Client: This site asks for two things at once: a greasy patch needs covering, and the strongly basic stretch beside it, with acidic residues close by, needs matching charge. The target is a bacterial pentapeptide repeat-containing protein, and the binder is a 68-residue helical miniprotein. These are the chains.
Target: MPSPRALTKDEVVDMVRRGESLDGADLRGTDLSGIDLAGRSLRHAKLGEALLVRANLSGTDLSGASLWHADLKYADLSGANLEDADLDFCDLEGVTLKGARIRKTTFPLRRVAMSDVMASVQTGRRLTVNEDDGDEEDPI
Starting binder: MSVKEILKELSKEIKEIIKDPKLLKEAIEFVKKVLELAEESKKKAPKEQGESNKEFAKKQFLLFYEFQ

This is the structural model for those sequences.
Amino acid sequence: MPSPRALTKDEVVDMVRRGESLDGADLRGTDLSGIDLAGRSLRHAKLGEALLVRANLSGTDLSGASLWHADLKYADLSGANLEDADLDFCDLEGVTLKGARIRKTTFPLRRVAMSDVMASVQTGRRLTVNEDDGDEEDPI
Amino acid sequence: MSVKEILKELSKEIKEIIKDPKLLKEAIEFVKKVLELAEESKKKAPKEQGESNKEFAKKQFLLFYEFQ
């Protein structure tokens, strides 16, 4: 039997067209950049290392989802339910979170200030990622 | 420091902040989850990070507490 694999972008698009839930879906490493998933359910989805650059995730139910190491640059997470979601190591540059539910959400607070997360939830201000990447070895 | 040692230290700090037993249990469970995930990440990418897992988990707790 072939091993389980992550869904492709085309499979995700087909499921969205049919109004299907993506709860528990395996989307690890899938390139979903620019996708419109607004209002969809992705509860407990596996989104580790997914590419979600400029994705519309507004109002999405991402509760309990794993987005570990996902690229979310400029994604819209306004109104999303992120309760219990794991966003550590995500790239959150330019993300908006206005009205998102972030109870028990794990954020990449090594690179994103807690105050920026709080401000984005309150106002929709875009997040800024800090360069706090540990030592670089001197190449010369 | 081990996850257990960090959790023990952070639990002392959290108990000074949260007096409600139900919220306290929930906060400690959340911090434990955060520490376990951070330790798993360290094993996969053992390069030095800019802050300890204790400081990271403390920040996560503070954010959790702010949205109660």
């Amino acid at each position: 039997m072939p091993s389980p694999r992550a869904l492709t972008k085309d499979e995700v698009v087909d499921m969205v067209r049919r109004g299907e839930s993506l709860d528990g879906a395996d989307l690890r490493g899938t390139d979903l950049s620019g996708i419109d998933l607004a209002g969809r359910s992705l509860r407990h989805a596996k989104l580790g290392e997914a590419l979600l650059v400029r994705a519309n995730l507004s109002g999405t139910d991402l509760s309990g989802a794993s987005l570990w190491h996902a690229d979310l640059k400029y994604a819209d997470l306004s109104g999303a339910n992120l309760e219990d979601a794991d966003l550590d190591f995500c790239d959150l540059e330019g993300v908006t979170l206005k009205g998102a539910r972030i109870r028990k959400t794990t954020f990449p607070l090594r690179r994103v200030a807690m105050s920026d997360v709080m401000a984005s939830v309150q106002t929709g201000r875009r997040l800024t990622v800090n360069e706090d990447d540990g030592d670089e070895e001197d190449p010369i | 420091m081990s996850v257990k040692e960090i959790l023990k230290e952070l639990s002392k700090e959290i108990k000074e902040i949260i007096k409600d037993p139900k919220l306290l249990k929930e906060a400690i469970e959340f911090v434990k989850k955060v520490l376990e995930l951070a330790e798993e990440s360290k094993k996969k990418a053992p390069k030095e990070q800019g802050e300890s897992n204790k400081e990271f988990a403390k920040k996560q707790f503070l954010l959790f507490y702010e949205f109660q």
What supports the answers?

Consultant: Computation only: the structures, and the direction of every change in binding, are predicted, and no measurement has confirmed them. The starting binder is the first reference. Its helix 3 covers the target's I102, F107, M114 and M118, while helix 2 lies along the target's R103, K104 and W68.

Client: Round one combines L37Y, S41N, F56Y and F67N. Any predicted binding benefit?

Consultant: None. It's a large predicted liability, and the reference stays. On helix 2, L37 grazes the target's D86 and S41 hydrogen-bonds to W68. On helix 3, F56 lies against D88, T106, L109 and R110, and F67 against I102, M118 and V121. The variant gets no reliable pose, so its contacts can't be read. Polar N67 in a greasy spot may contribute, but four mutations can't be separated.

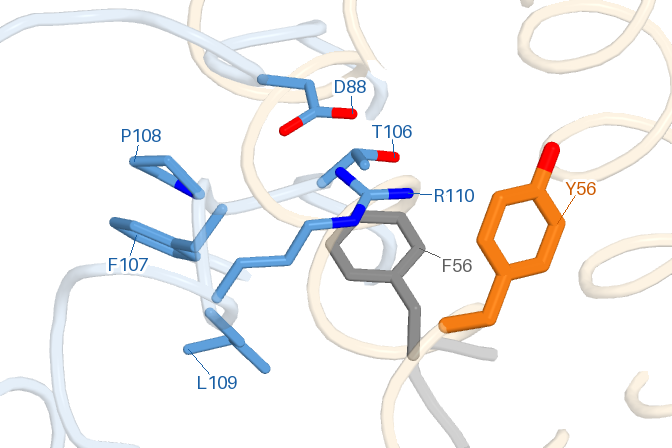
Close-up of F56Y, with the old side chain gray, the new one orange and target residues including D88, L109 and R110 blue, overlaid on the reference pose. Here and below, any dashes link polar atoms that lie close in one sampled model; a bond that most other predictions lack is treated as absent in the text.

Client: Next is Q49E alone. I wonder if you could help me understand its effect on how well the binder recognises the target.

Consultant: Recognition is predicted to suffer badly, so Q49 stays. It sits in the loop after helix 2 and hydrogen-bonds to the target's R110. An acid facing an arginine looks reasonable on charge, yet the model finds no dependable placement. The contacts don't explain this.

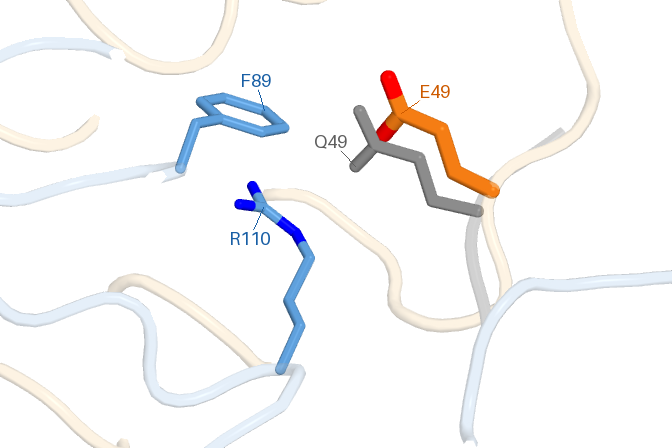
Close-up of Q49E near target residues F89 and R110, overlaid on the reference pose.

Client: Verdict on F56Y, Q60N, L62I and F67D together?

Consultant: Detrimental by a wide margin, as modelled; the reference is unchanged. All four are on helix 3. Q60 touches the target's T106 and L109 and hydrogen-bonds to the backbone of F107, while L62 rests on M114. The new contacts can't be trusted. A plausible factor is F67D, which puts a charge where a phenylalanine meets I102, M118 and V121, but the round doesn't isolate it.

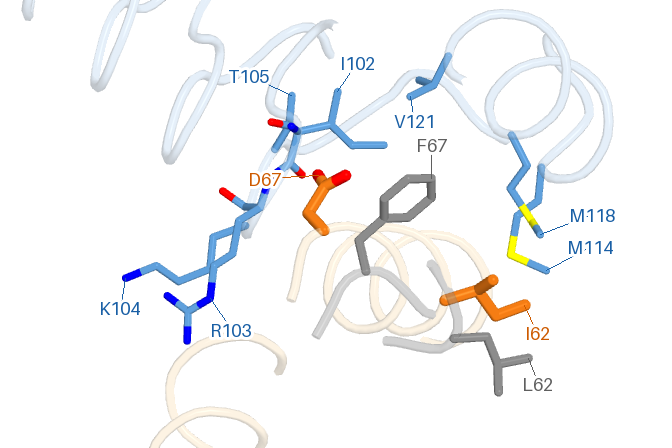
Close-up of L62I and F67D with target residues including I102, M114 and M118, overlaid on the reference pose.

Client: Is the binder predicted to be worse after S41Q and N53P than the reference is?

Consultant: Yes, it is predicted to bind far worse, and neither mutation is kept. S41 hydrogen-bonds to the target's W68 and lies on F89; N53, early in helix 3, only grazes R110. With no believable pose, the cause stays open. Glutamine's extra bulk at 41 may be hard to fit.

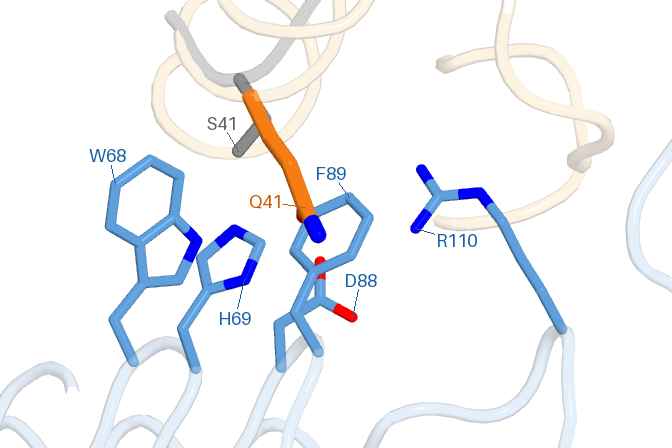
Close-up of S41Q with target residues including W68 and F89, overlaid on the reference pose.

Client: Is predicted binding diminished in the L63Y, E66D variant?

Consultant: Yes, severely diminished, so both revert. L63 is at the heart of helix 3's greasy face, touching the target's I102, F107, M114, V117 and M118. E66, a turn further on, lies against M118. No clear pose emerges for the variant. Tyrosine is bigger and more polar than leucine, which probably suits this crowded spot poorly, though E66D may share the blame.

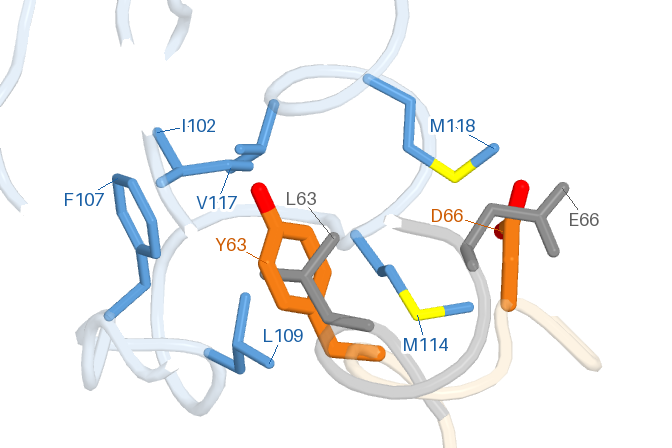
Close-up of L63Y and E66D with target residues including F107, M114 and M118, overlaid on the reference pose.

Client: Might the Q60R variant be expected to bind the target more poorly?

Consultant: Yes, much poorer binding is expected, and here a single mutation is responsible. Q60 fits against the target's T106 and L109 and hydrogen-bonds to the backbone of F107. Arginine is longer and charged, so it may not fit there; the model can't settle the complex. Q60 stays.

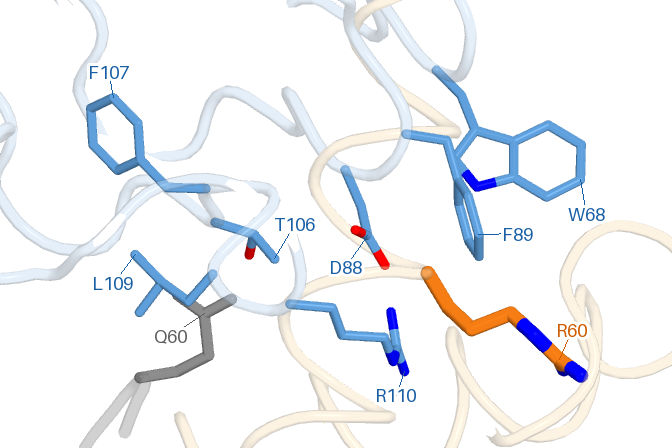
Close-up of Q60R with target residues including T106, F107 and L109, overlaid on the reference pose.

Client: Any predicted binding benefit from K44E with L62A?

Consultant: None. It's a heavy predicted liability, and the reference holds. K44, near the end of helix 2, lies on the target's W68, and L62 covers M114. The variant's pose is too uncertain to interpret. Alanine leaves less greasy surface for M114, a possible cause, but K44E came with it.

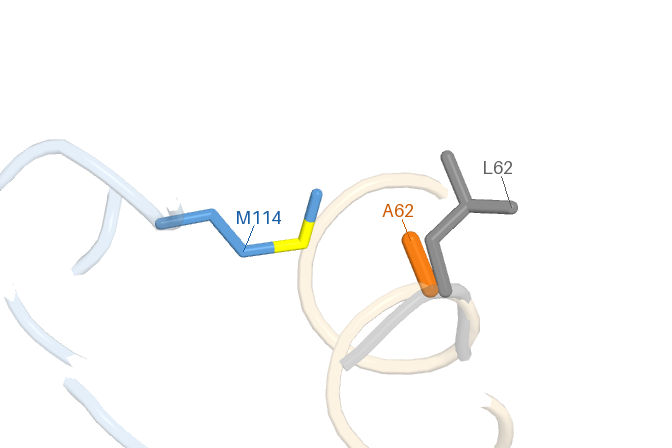
Close-up of L62A beside target residue M114, overlaid on the reference pose.

Client: I wonder if you could help me understand the effect of K33G on recognition.

Consultant: Recognition is predicted to suffer greatly, so K33 remains. This mid-helix 2 lysine makes only light contact with the target's D84, K104 and T106. Glycine removes the side chain and tends to loosen helices, which may matter more than the lost contacts. The model gives no firm pose.

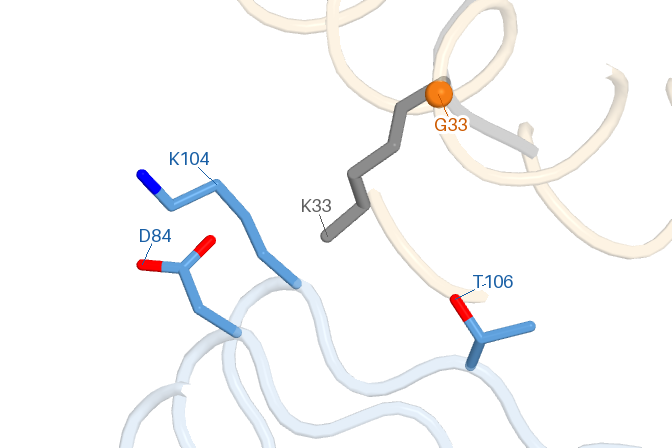
Close-up of K33G with target residues D84, K104 and T106, overlaid on the reference pose.

Client: Verdict on A45E?

Consultant: Beneficial, by prediction, and it joins the reference. A45, just past helix 2, has no steady contact with the target. E45 lies against the target's W68 and H69 and hydrogen-bonds to H69. Q49 loses its hydrogen bond to R110, but the longer, polar side chain probably repays that by reaching a surface alanine can't.

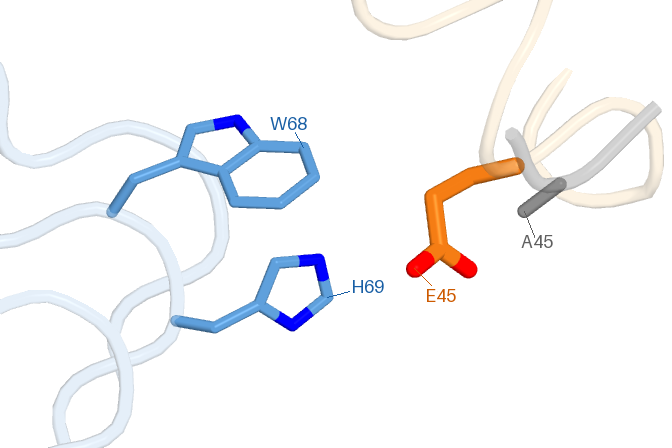
Close-up of A45E with target residues W68 and H69.

Client: Is the binder predicted to be worse after E26M, K33R, N53K and Q68D than the reference is?

Consultant: Yes, it is predicted to bind much worse, and none is kept. In the current reference, E26 on helix 2 forms salt bridges with the target's R103 and K104, K33 pairs with D84, N53 hydrogen-bonds to R110, and Q68 at the tail hydrogen-bonds to R103. The replacement contacts are unreadable. Losing E26's negative charge is a likely cost, though not one this round isolates.

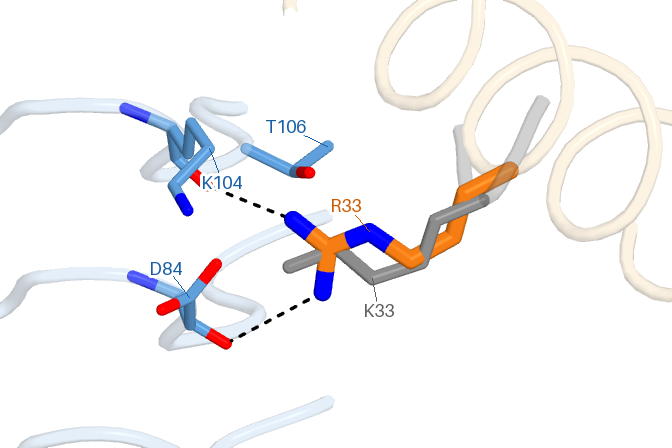
Close-up of K33R with target residues D84, K104 and T106.

Client: Is predicted binding diminished in the E26R, K33V variant?

Consultant: Yes, strongly diminished; the reference stands. E26R sets positive charge against the target's R103 and K104, and K33V gives up the salt bridge to D84. Unfavourable charge is the natural inference, but the two mutations aren't separated, and no secure pose shows what replaces those contacts.

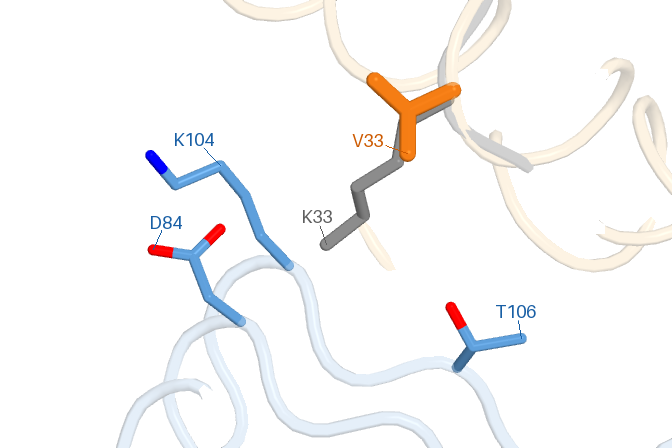
Close-up of K33V with target residues D84, K104 and T106, overlaid on the reference pose.

Client: Might the variant with E26Y, F30D, E45Y and Q68Y be expected to bind more poorly?

Consultant: Yes, far poorer binding is expected, and all four are dropped. F30, on helix 2, covers the target's K104 and T105; E26 pairs with R103 and K104; E45 meets W68 and H69; Q68 hydrogen-bonds to R103. The model can't place the variant convincingly. Removing E26's acid beside two basic residues may hurt, but the blame can't be divided.

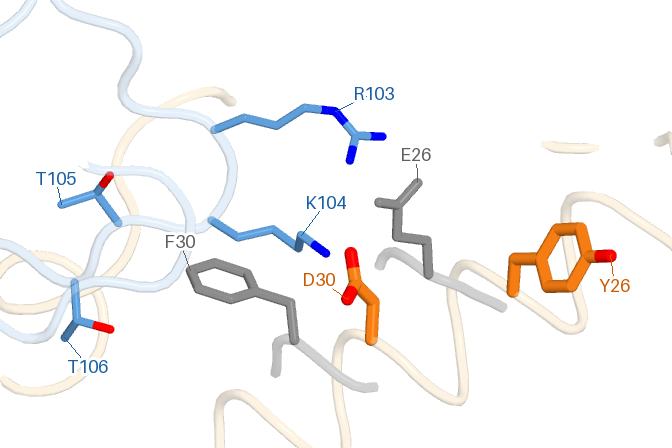
Close-up of F30D and E26Y with target residues R103, K104, T105 and T106, overlaid on the reference pose.

Client: Any predicted binding benefit from L37K with G50K?

Consultant: Yes, a predicted benefit, and both enter the reference. K37 moves from the target's D86 to W68. In the loop, G50 touches nothing steadily, whereas K50 hydrogen-bonds to the backbone of D132 and lies against D133. Q49 regains R110, while S41 and E45 lose their hydrogen bonds to W68 and H69. A positive side chain plausibly suits the acidic stretch near K50, but the pair shares the credit.

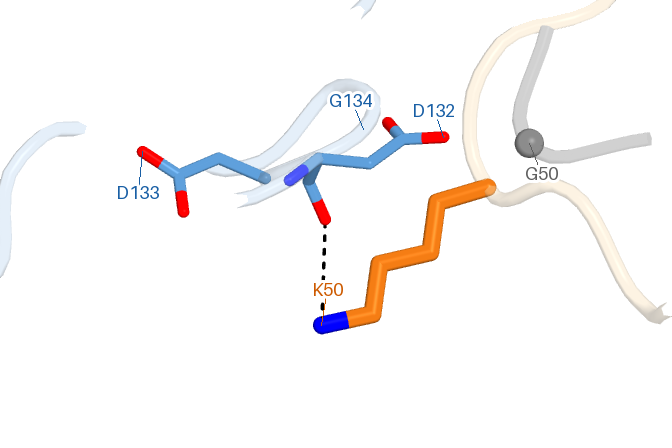
Close-up of G50K with target residues D132, D133 and G134.

Client: I wonder if you could help me understand the effect of F30L and K59M on recognition.

Consultant: Recognition is predicted to suffer markedly, so both revert. L30 only grazes the target's K104 and loses T105. On helix 3, M59 still touches L109 but can't keep K59's hydrogen bond to that residue's backbone. Q49's bond to R110 goes too. The smaller, non-aromatic L30 and the uncharged M59 probably both give something up.

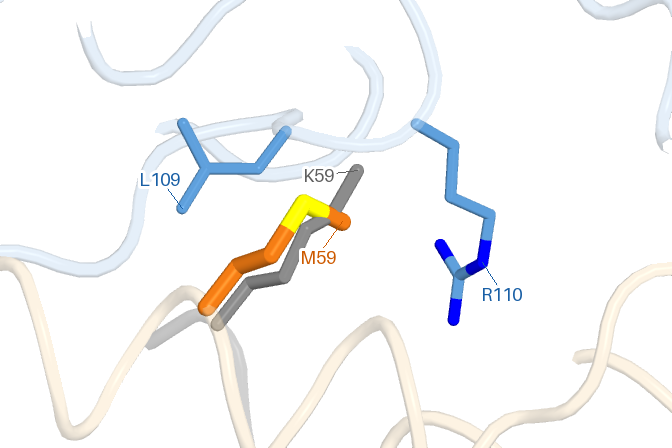
Close-up of K59M with target residues L109 and R110.

Client: Verdict on K44R alone?

Consultant: Neutral, as predicted, so the reference keeps K44. That lysine currently has no steady contact; R44 lies on the target's W68, but Q49 loses its hydrogen bond to R110. The gain and the loss may roughly cancel.

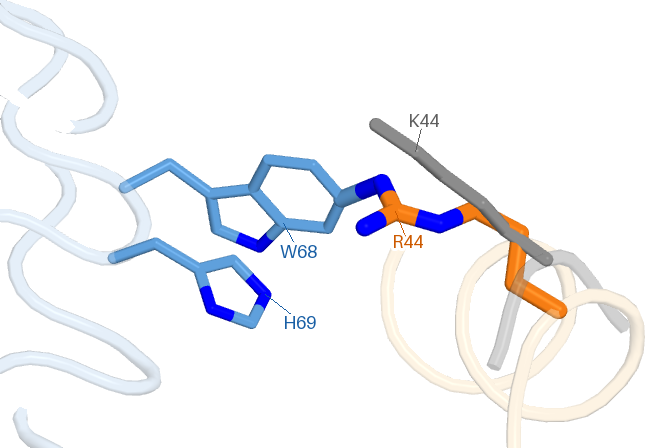
Close-up of K44R with target residues W68 and H69.

Client: Is the binder predicted to be worse after L23E, K50Y, F56Y and F67I than the reference is?

Consultant: Yes, it is predicted to bind far worse, and the reference is unchanged. Y56 keeps its neighbours and adds hydrogen bonds to the target's D88 and the backbone of F107. But Y50 loses D132 and D133, Q49 and E51 come away from R110, and K59 loses its hydrogen bond to L109's backbone. E23, on helix 2, finds no steady contact, and I67 lets go of V121. The losses probably outweigh the gains.

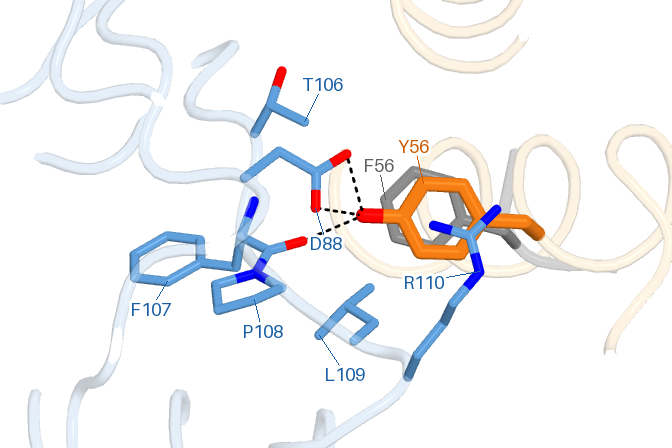
Close-up of F56Y with target residues including D88, F107 and R110.

Client: Is predicted binding diminished in the K50H, E51N, F56D, F64E variant?

Consultant: Yes, drastically diminished, and nothing carries over. K50 meets the target's D132 and D133, the loop's E51 lies on R110, F56 covers D88, L109 and R110, and F64 on helix 3 covers K104. The model offers no solid pose. Placing an acid at 56, close to D88, is a likely problem, though only one of four changes.

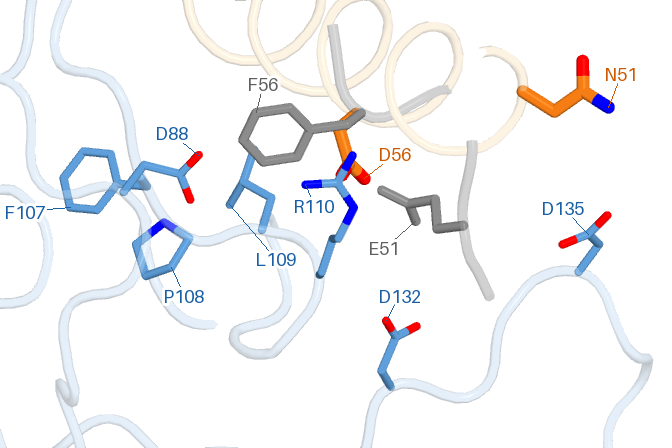
Close-up of F56D and E51N with target residues including D88, L109 and R110, overlaid on the reference pose.

Client: Might the variant with I17Y, K44R, Q60N and F67N be expected to bind the target more poorly?

Consultant: No; it should bind better, and all four are adopted. Y17, on helix 1, touches no target residue steadily. R44 forms a salt bridge with the target's E49 and lies on W68. N60 keeps every contact Q60 had, while N67 keeps only I102. V34, F56 and L63 gain contacts with T106, F107 and L109. Arginine's pairing with E49 may help, but K44R alone was neutral, so the credit stays shared.

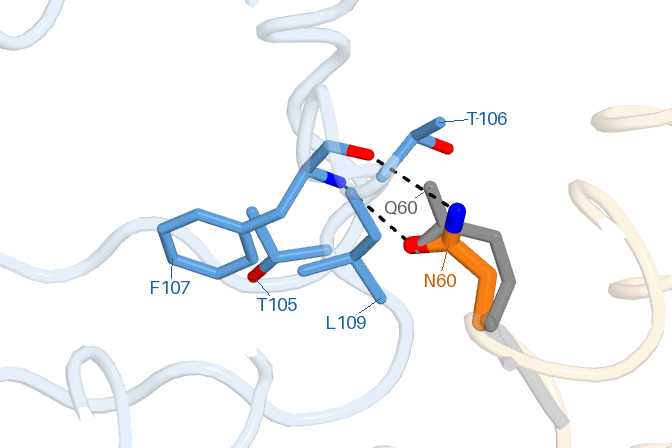
Close-up of Q60N with target residues T105, T106, F107 and L109.

Client: So which design leads overall?

Consultant: This one, predicted to be far better than the start. It carries I17Y, L37K, K44R, A45E, G50K, Q60N and F67N.
Final binder: MSVKEILKELSKEIKEYIKDPKLLKEAIEFVKKVLEKAEESKKREPKEQKESNKEFAKKNFLLFYENQ

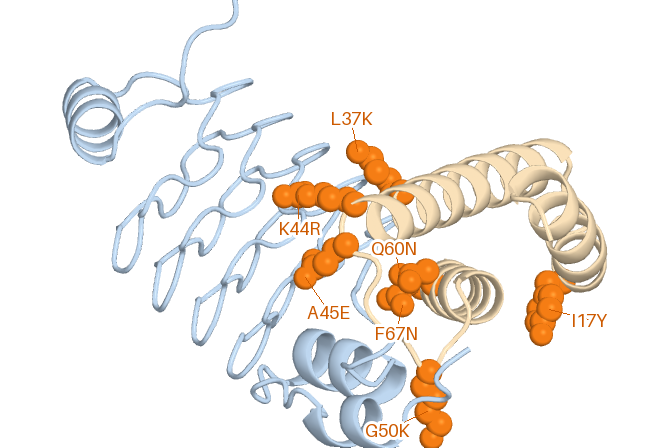
The whole final complex, with the target pale blue, the binder pale orange and the side chains that differ from the start shown as orange spheres.

Client: What does this target want from a binder?

Consultant: The predictions favor a greasy helix 3, with L62 and L63 against the target's I102, F107, M114, V117 and M118, and aromatic F56 and F64 alongside. Every replacement tried at these four positions fared far worse, though always in company. Position 67 is less strict: asparagine appears in both a losing and a winning combination.

On helix 2, they favor an acid at 26 facing R103, aromatic F30 over K104 and T105, and lysine at 33 near D84. At 44, lysine or arginine serves, with arginine able to reach E49 and W68. Q49 should stay, since Q49E alone was strongly unfavourable for reasons the contacts don't show. At 60, a compact amide works and arginine doesn't; K59 is worth keeping for L109's backbone.

E45 and K50 came in with gains, yet neither shows a steady contact in the final model, so their roles are less certain. Above all, avoid positive charge at 26, acids within the greasy face, and glycine at 33.